# Designing a nanobody against a fungal AP complex subunit

The target is an AP complex mu/sigma subunit domain-containing protein from fungi.

Target sequence: MISAFFIFNQKGEVLISRLYRTDLKRSIADVFRIQVISNSDVRSPIITLGSTSFFHVRVNNVYLMAVTKNNANAALVFEFIYKFMNIARSYFGKVDEESVRNNFVLIYELIDGKQPF

Starting nanobody, numbered sequentially along the chain: QVQLVESGGGPVEAGGSLRLSCAASGRTLSNYTVAWFRQAPGKEREFLSVLHKSGAGSSIADSVKGRFTMSRDPAKITVYLQMNGLKPEDTAVYYCAASEAAYVIGPYEPSQWDDWGQGTQVTVSS

Here is the predicted structure of the unmutated complex.
């Protein structure tokens, strides 16, 4: 189960924030910003710190990140991220900072299940 | 994290108006998405309004639409909630909440917000 979903620009600013669980703090995004965006040597698409895992995919000039707690199935988490990317491309052409900023409401509808994946 | 302080609450007669203010200690709110909530005695926090940092998708709850207006001052230091036509049902503690995200998805849910003020009491007498 995904606990949170974020979209960052190339500077590490949060464009989209969605917390699905009540015990996860938004400040968790700062961990990703420091560990991935500020670190040019990162090669793994998964960062695990304690019980929390950060799944990240770069596309164009944005980062997509899903946050999970214990026992998450990595294949299902990446399936969510790639399904989001495919559907978003079908609606607004490409996934980059400009497209995300122009389509916040649609992204809300997709991430909260108000549009079919 | 940002520390928020609400002000402008107090007693008011039914039909009256109040303007609430939200400010950040040591920072401006110019780079934050900001929301107003309220909590009446014995109830859950109720979403009132959001101004996303991006400017997109700003909204106000149906229960206060036409009576409450959310705005930012020109210097973007302070965020306001203008409340007109107040009713006894509007009696509550009013809270502001903030996020660094350009757009907060599901802003109606208190769990989307980590940074909260301590609240300001609004009491509307009949």
């Amino acid at each position: 189960m995904i606990s949170a979903f974020f979209i960052f620009n190339q500077k590490g600013e949060v464009l989209i924030s969605r917390l699905y669980r009540t015990d996860l703090k938004r400040s968790i995004a700062d961990v990703f910003r420091i560990q991935v965006i500020s670190n040019s040597d990162v090669r793994s698409p998964i960062i695990t710190l304690g019980s929390t895992s950060f799944f990240h995919v770069r596309v164009n000039n944005v980062y997509l990140m899903a946050v999970t707690k214990n026992n998450a199935n990595a294949a299902l988490v990446f399936e969510f991220i790639y399904k989001f990317m495919n559907i978003a491309r079908s609606y607004f052409g490409k996934v980059d900072e400009e497209s995300v900023r122009n389509n916040f409401v649609l992204i809300y509808e997709l991430i909260d299940g108000k549009q079919p994946f | 994290q940002v520390q928020l302080v609400e002000s402008g609450g107090g007693p008011v007669e039914a039909g009256g108006s109040l303007r609430l203010s939200c400010a950040a200690s040591g920072r401006t709110l110019s780079n934050y998405t900001v929301a107003w909530f309220r909590q009446a005695p014995g109830k859950e926090r109720e979403f009132l309004s959001v101004l996303h940092k991006s400017g997109a998708g700003s909204s106000i709850a149906d229960s206060v639409k036409g009576r409450f207006t959310m705005s930012r001052d020109p210097a973007k230091i302070t965020v306001y909630l203008q409340m007109n036509g107040l009713k006894p049902e509007d009696t509550a503690v009013y809270y502001c909440a903030a996020s660094e995200a350009a757009y907060v998805i599901g802003p109606y849910e208190p769990s989307q917000w980590d940074d909260w003020g301590q609240g300001t009491q609004v009491t509307v007498s009949s």

All structures and binding outcomes here are computational predictions, and none comes from an assay.

## CDR3 along the target's strand

The first mutant is A102K, in the nanobody's CDR3 loop, and predicted affinity decreases sharply. The alanine makes a backbone hydrogen bond with target V14 and rests against target L15 and F104. With lysine, the nanobody has no reliable placement on the target. A long, charged side chain probably suits those hydrophobic neighbours poorly.

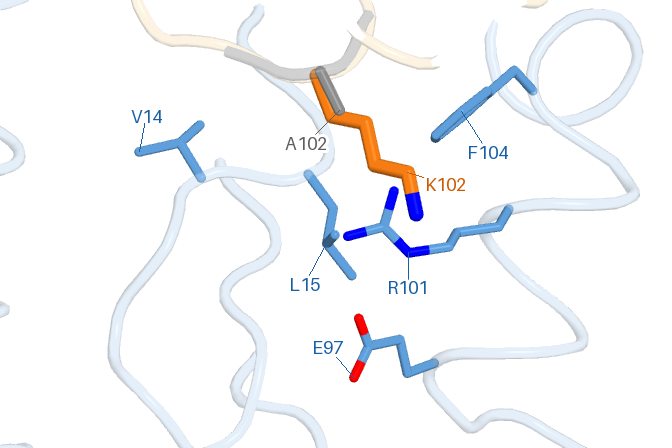
A102K overlaid on the earlier pose, with the old side chain gray, the new one orange, and target residues including V14, L15 and F104 blue. Here and below, any dashes link polar atoms that lie close in one sampled model; the text follows the consensus of the predictions, so the two can differ.

G106F, further along CDR3, also brings a large decrease in predicted affinity. The glycine only grazes target Y108 and D112, and the phenylalanine mutant gives no dependable complex. The ring may lack room, or the loop may need a backbone shape that glycine adopts easily.

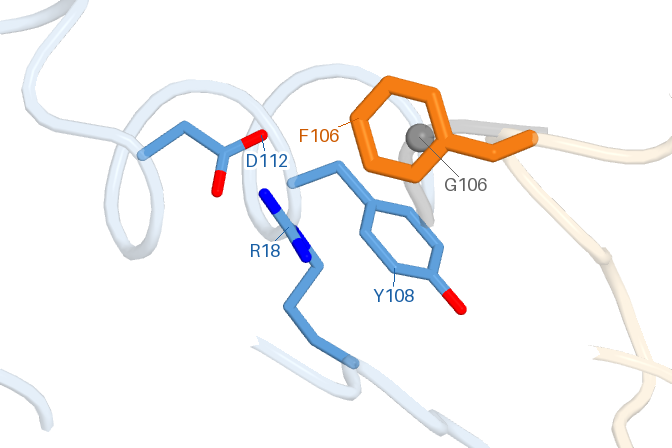
G106F with target R18, Y108 and D112.

With A101S, predicted affinity decreases steeply. The alanine's methyl group lies against target V14, while the serine mutant's position is uncertain. Serine adds only a hydroxyl, which suggests that a polar group is costly at this nonpolar contact.

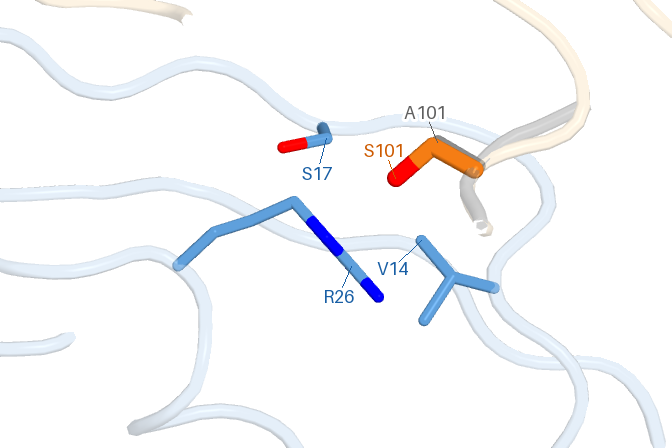
A101S overlaid on the earlier pose, beside target V14, S17 and R26.

Q112E, on the far stretch of CDR3, greatly decreases predicted affinity. The glutamine touches target R18 and L19 and hydrogen bonds to the L19 backbone; with glutamate, no clear binding mode emerges. Glutamate has nearly the same shape but cannot donate a hydrogen bond, a loss that may outweigh any attraction to R18.

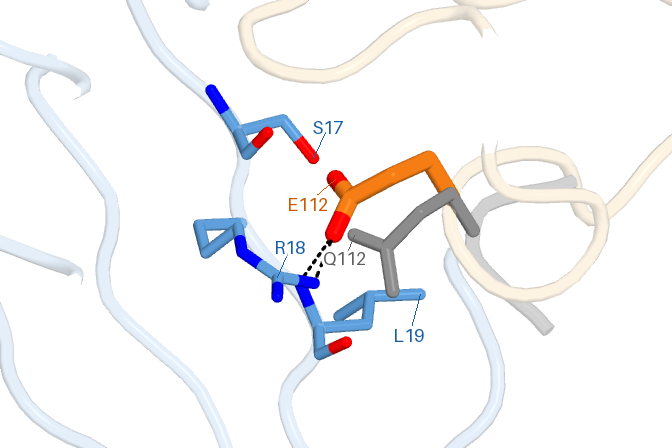
Q112E with target S17, R18 and L19.

A101L puts a larger hydrophobic residue at position 101, and predicted affinity decreases markedly. Alanine's contact with target V14 gives way to a complex too uncertain to interpret. Being nonpolar is apparently not enough here, and leucine's branched side chain may be too bulky.

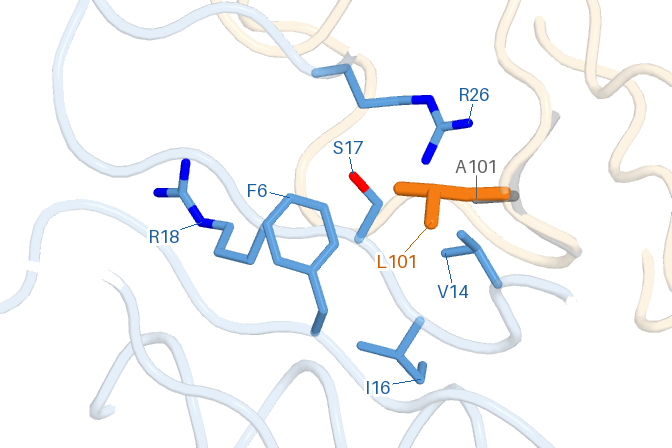
A101L overlaid on the earlier pose, among target residues including V14, S17 and R26.

The more flexible methionine of A101M likewise gives a large decrease in predicted affinity. Again, no trustworthy arrangement replaces the contact with target V14. Taken together, serine, leucine and methionine suggest a tight space that fits little more than a methyl group.

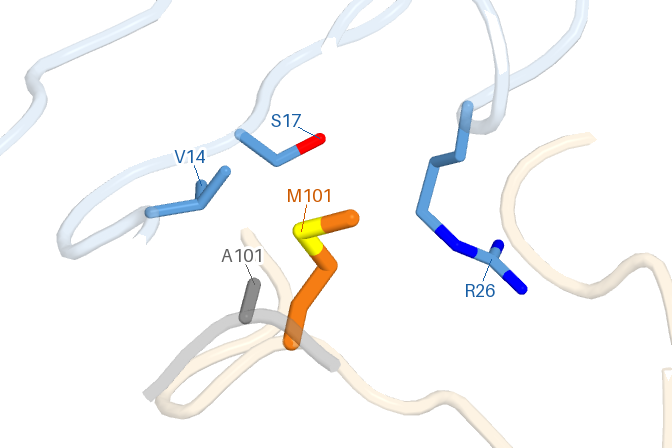
A101M with target V14, S17 and R26.

For Y103N, predicted affinity decreases sharply. The tyrosine pairs its backbone with target L15 and S17, much as neighbouring strands do in a sheet, and also contacts target I16 and F104. The asparagine mutant cannot be placed with confidence. Asparagine has the same backbone groups, so the ring's hydrophobic contacts probably help hold the pairing in place.

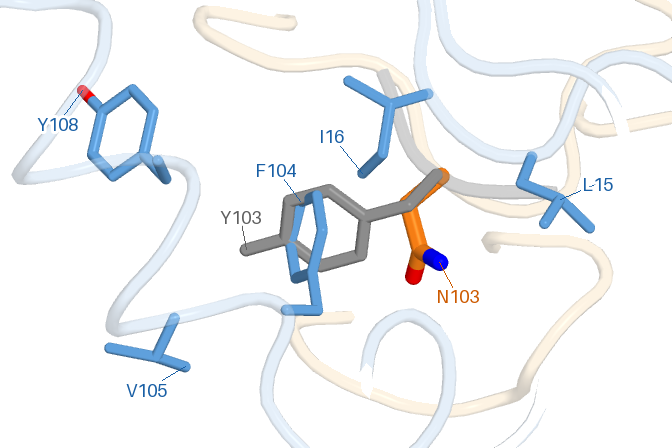
Y103N with target L15, I16, F104, V105 and Y108.

## CDR2 at the edge of the interface

H52Y changes CDR2 of the still unaltered starting design, and predicted affinity increases greatly. Neither histidine nor tyrosine touches the target consistently. Elsewhere, the backbone of binder D114 gains a hydrogen bond to target R26. Meanwhile, binder S54 leaves target F104, binder D114 leaves target K25, and binder E100 loses its salt bridge with target R26.

These shifts do not readily explain the gain, though tyrosine might act indirectly by supporting the binding loops. The H52Y mutant becomes the best design so far.

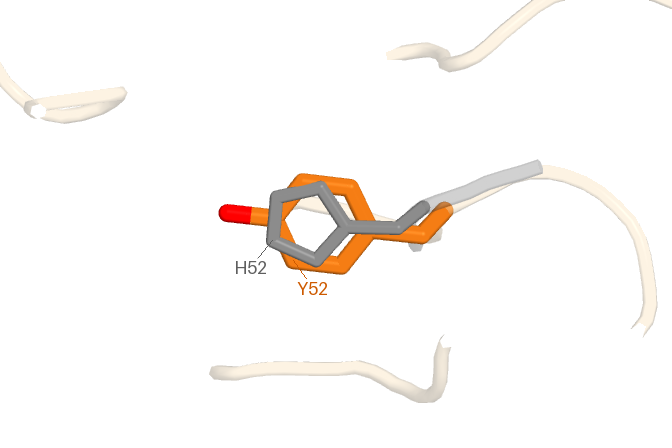
H52Y, with no target residue close enough to be drawn.

## CDR3 against the strand, helix and loops

Adding Y103E and I105L to that design decreases predicted affinity steeply. Both original residues make backbone hydrogen bonds with the target's strand and lie against target I16 and the helix residue Y108. The double mutant has no well-defined pose. Putting a charge on this hydrophobic surface is a plausible cause, but reshaping the isoleucine could also contribute.

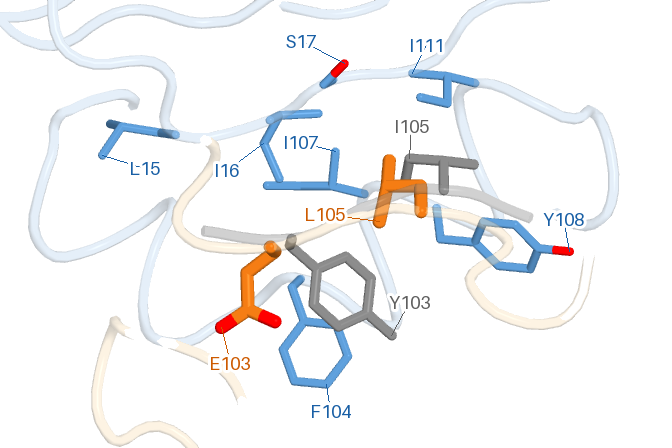
Y103E and I105L among target residues including I16, S17, F104 and Y108.

G106S and D115S come as a pair, and the result is a large decrease in predicted affinity. Binder G106 only brushes target Y108 and D112, as binder D115 does target R26, and the mutant's contacts cannot be read reliably. Such light contacts explain little. A need for glycine at 106 would fit both this mutant and G106F, although D115S is never tested alone.

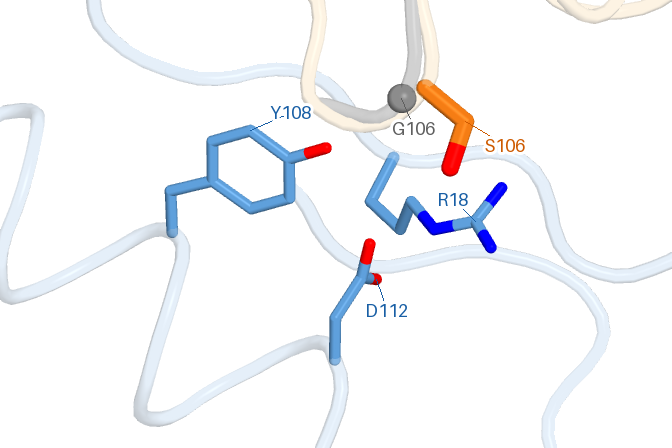
G106S overlaid on the earlier pose, near target R18, Y108 and D112.

When E109V and D114S are combined, predicted affinity decreases substantially. Binder E109 forms a salt bridge with target R18, and binder D114 bonds through its backbone to target R26. Without the two acids, the model finds no convincing complex. Negative charge near these arginines may be important, but the two effects cannot be separated.

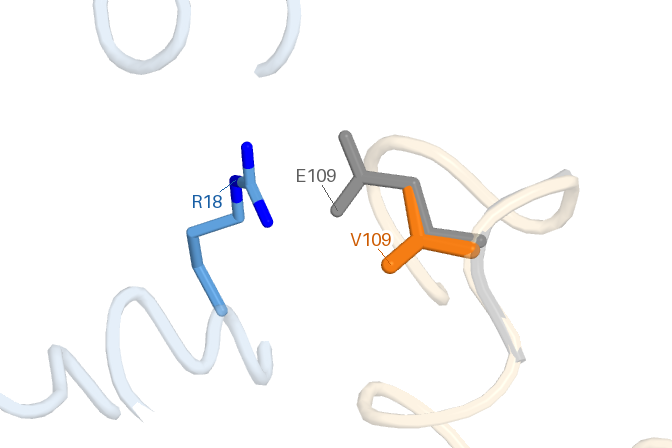
E109V overlaid on the earlier pose, next to target R18.

A102I increases predicted affinity. Isoleucine keeps alanine's backbone hydrogen bond with target V14 and its contacts with target L15 and F104, and it also reaches target E13. In addition, binder K53 gains a salt bridge with E13.

A branched hydrophobic side chain seems to fill this site better than alanine does, without the charge that lysine brings. A102I joins H52Y in the best design so far.

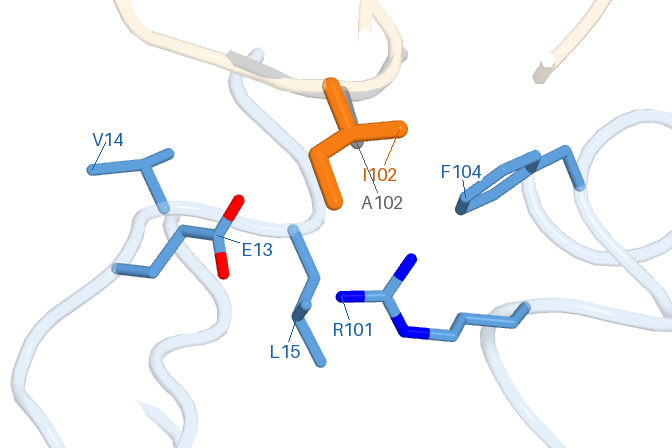
A102I with target E13, V14, L15, R101 and F104.

## CDR3 beside target residues 18 to 27

With P110T and D114E added together, predicted affinity increases. Position 110 makes no lasting target contact as either proline or threonine. Binder E114 keeps the aspartate's contact and backbone hydrogen bond with target R26, and adds a hydrogen bond to the backbone of target S27.

Glutamate's extra reach could account for the gain, but so could a change in the loop once proline is gone. Both mutations are carried forward.

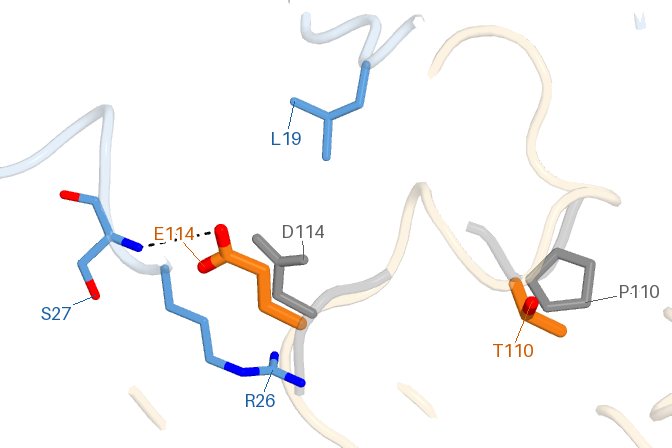
P110T and D114E with target L19, R26 and S27.

E109D with S111H leaves predicted affinity essentially unchanged. The shorter acid at 109 still forms the salt bridge with target R18. Where serine only skims target L19 and T22, histidine hydrogen bonds to the L19 backbone and leans on T22. The added contacts bring no net benefit in this pairing, and neither mutation is kept.

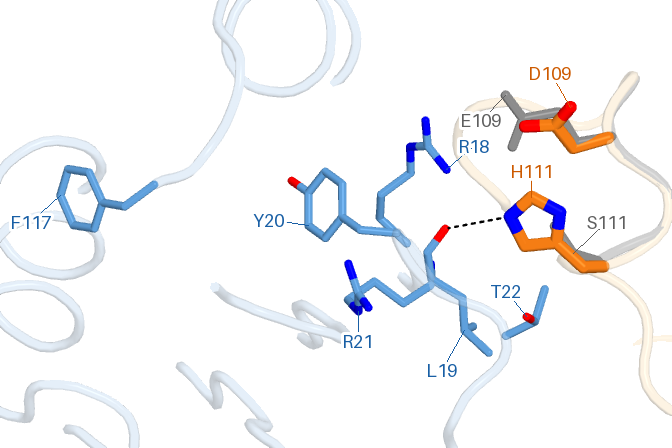
E109D and S111H among target residues including R18, L19 and T22.

## CDR3 around target V14 and F104

Pairing A101L with I102E decreases predicted affinity sharply. In the best design so far, these positions cover target V14, L15 and F104, whereas the mutant has no credible placement. A101L alone is already very costly in the starting design. Glutamate at 102 may add to the cost by setting a negative charge among hydrophobic residues and near the acidic target E13.

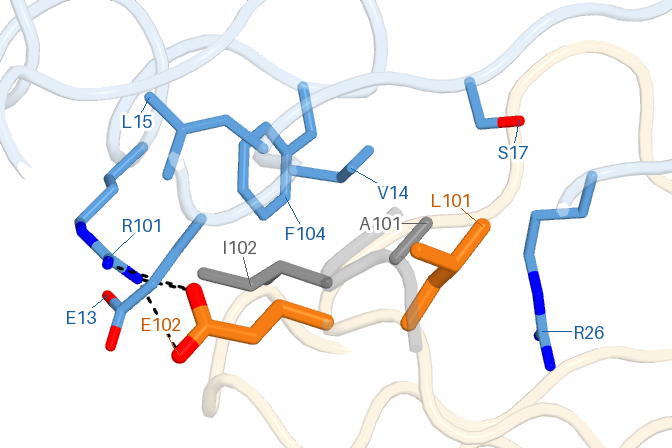
A101L and I102E among target residues including E13, V14, L15 and F104.

Y103H together with V104M produces a large decrease in predicted affinity. Histidine retains the backbone hydrogen bonds with target L15 and S17 and the contact with target F104, but loses tyrosine's contacts with target I16 and Y108. Binder residue 104 scarcely meets target S17 as either valine or methionine, and binder Q1 picks up a contact with target R26.

The smaller, more polar ring is a likely cause, in line with the other mutants at 103, though V104M may share responsibility.

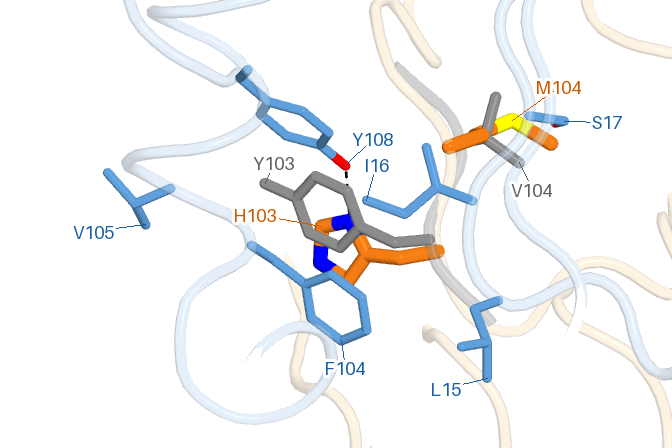
Y103H and V104M among target residues including I16, S17, F104 and Y108.

## The whole interface

The best design overall carries H52Y, A102I, P110T and D114E. Its predicted affinity is far higher than that of the starting nanobody, and its interface is modelled with confidence.

Final sequence: QVQLVESGGGPVEAGGSLRLSCAASGRTLSNYTVAWFRQAPGKEREFLSVLYKSGAGSSIADSVKGRFTMSRDPAKITVYLQMNGLKPEDTAVYYCAASEAIYVIGPYETSQWEDWGQGTQVTVSS

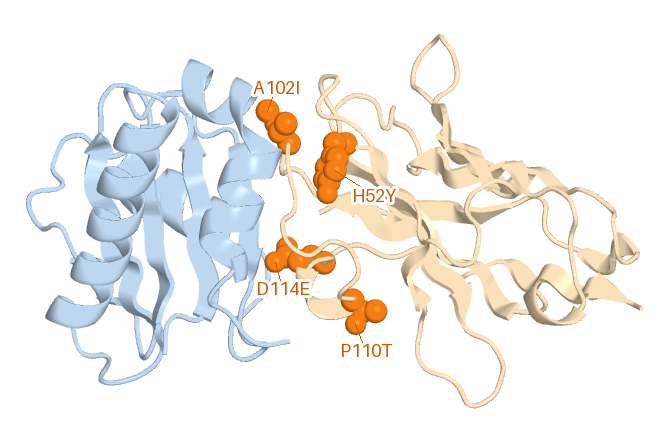
The final complex, with the target pale blue, the binder pale orange and the side chains that differ from the start as orange spheres.

The predictions favor a CDR3 that pairs its backbone with target V14, L15 and S17 while covering the adjacent hydrophobic surface, including target I16, F104 and Y108. Binder positions 101, 102, 103 and 105 carry this core. The preferred side chains are a small alanine at 101, a larger hydrophobic isoleucine at 102 and a tyrosine at 103. Isoleucine suits 105, although no mutant changes it alone.

Around the core, the models favor polar partners: an acid at 109 for target R18, glutamine at 112 for the backbone of target L19, and glutamate at 114 beside target R26 and S27, introduced together with threonine at 110. Binder K53 and E100 add salt bridges with target E13 and R33, respectively. Tyrosine at 52 is strongly favored despite making no steady target contact.

To preserve predicted affinity, avoid enlarging A101, placing a charge at 102, or trading Y103 for a smaller polar residue. The predictions also argue against replacing G106, turning Q112 into an acid, or removing the acids at 109 and 114 together.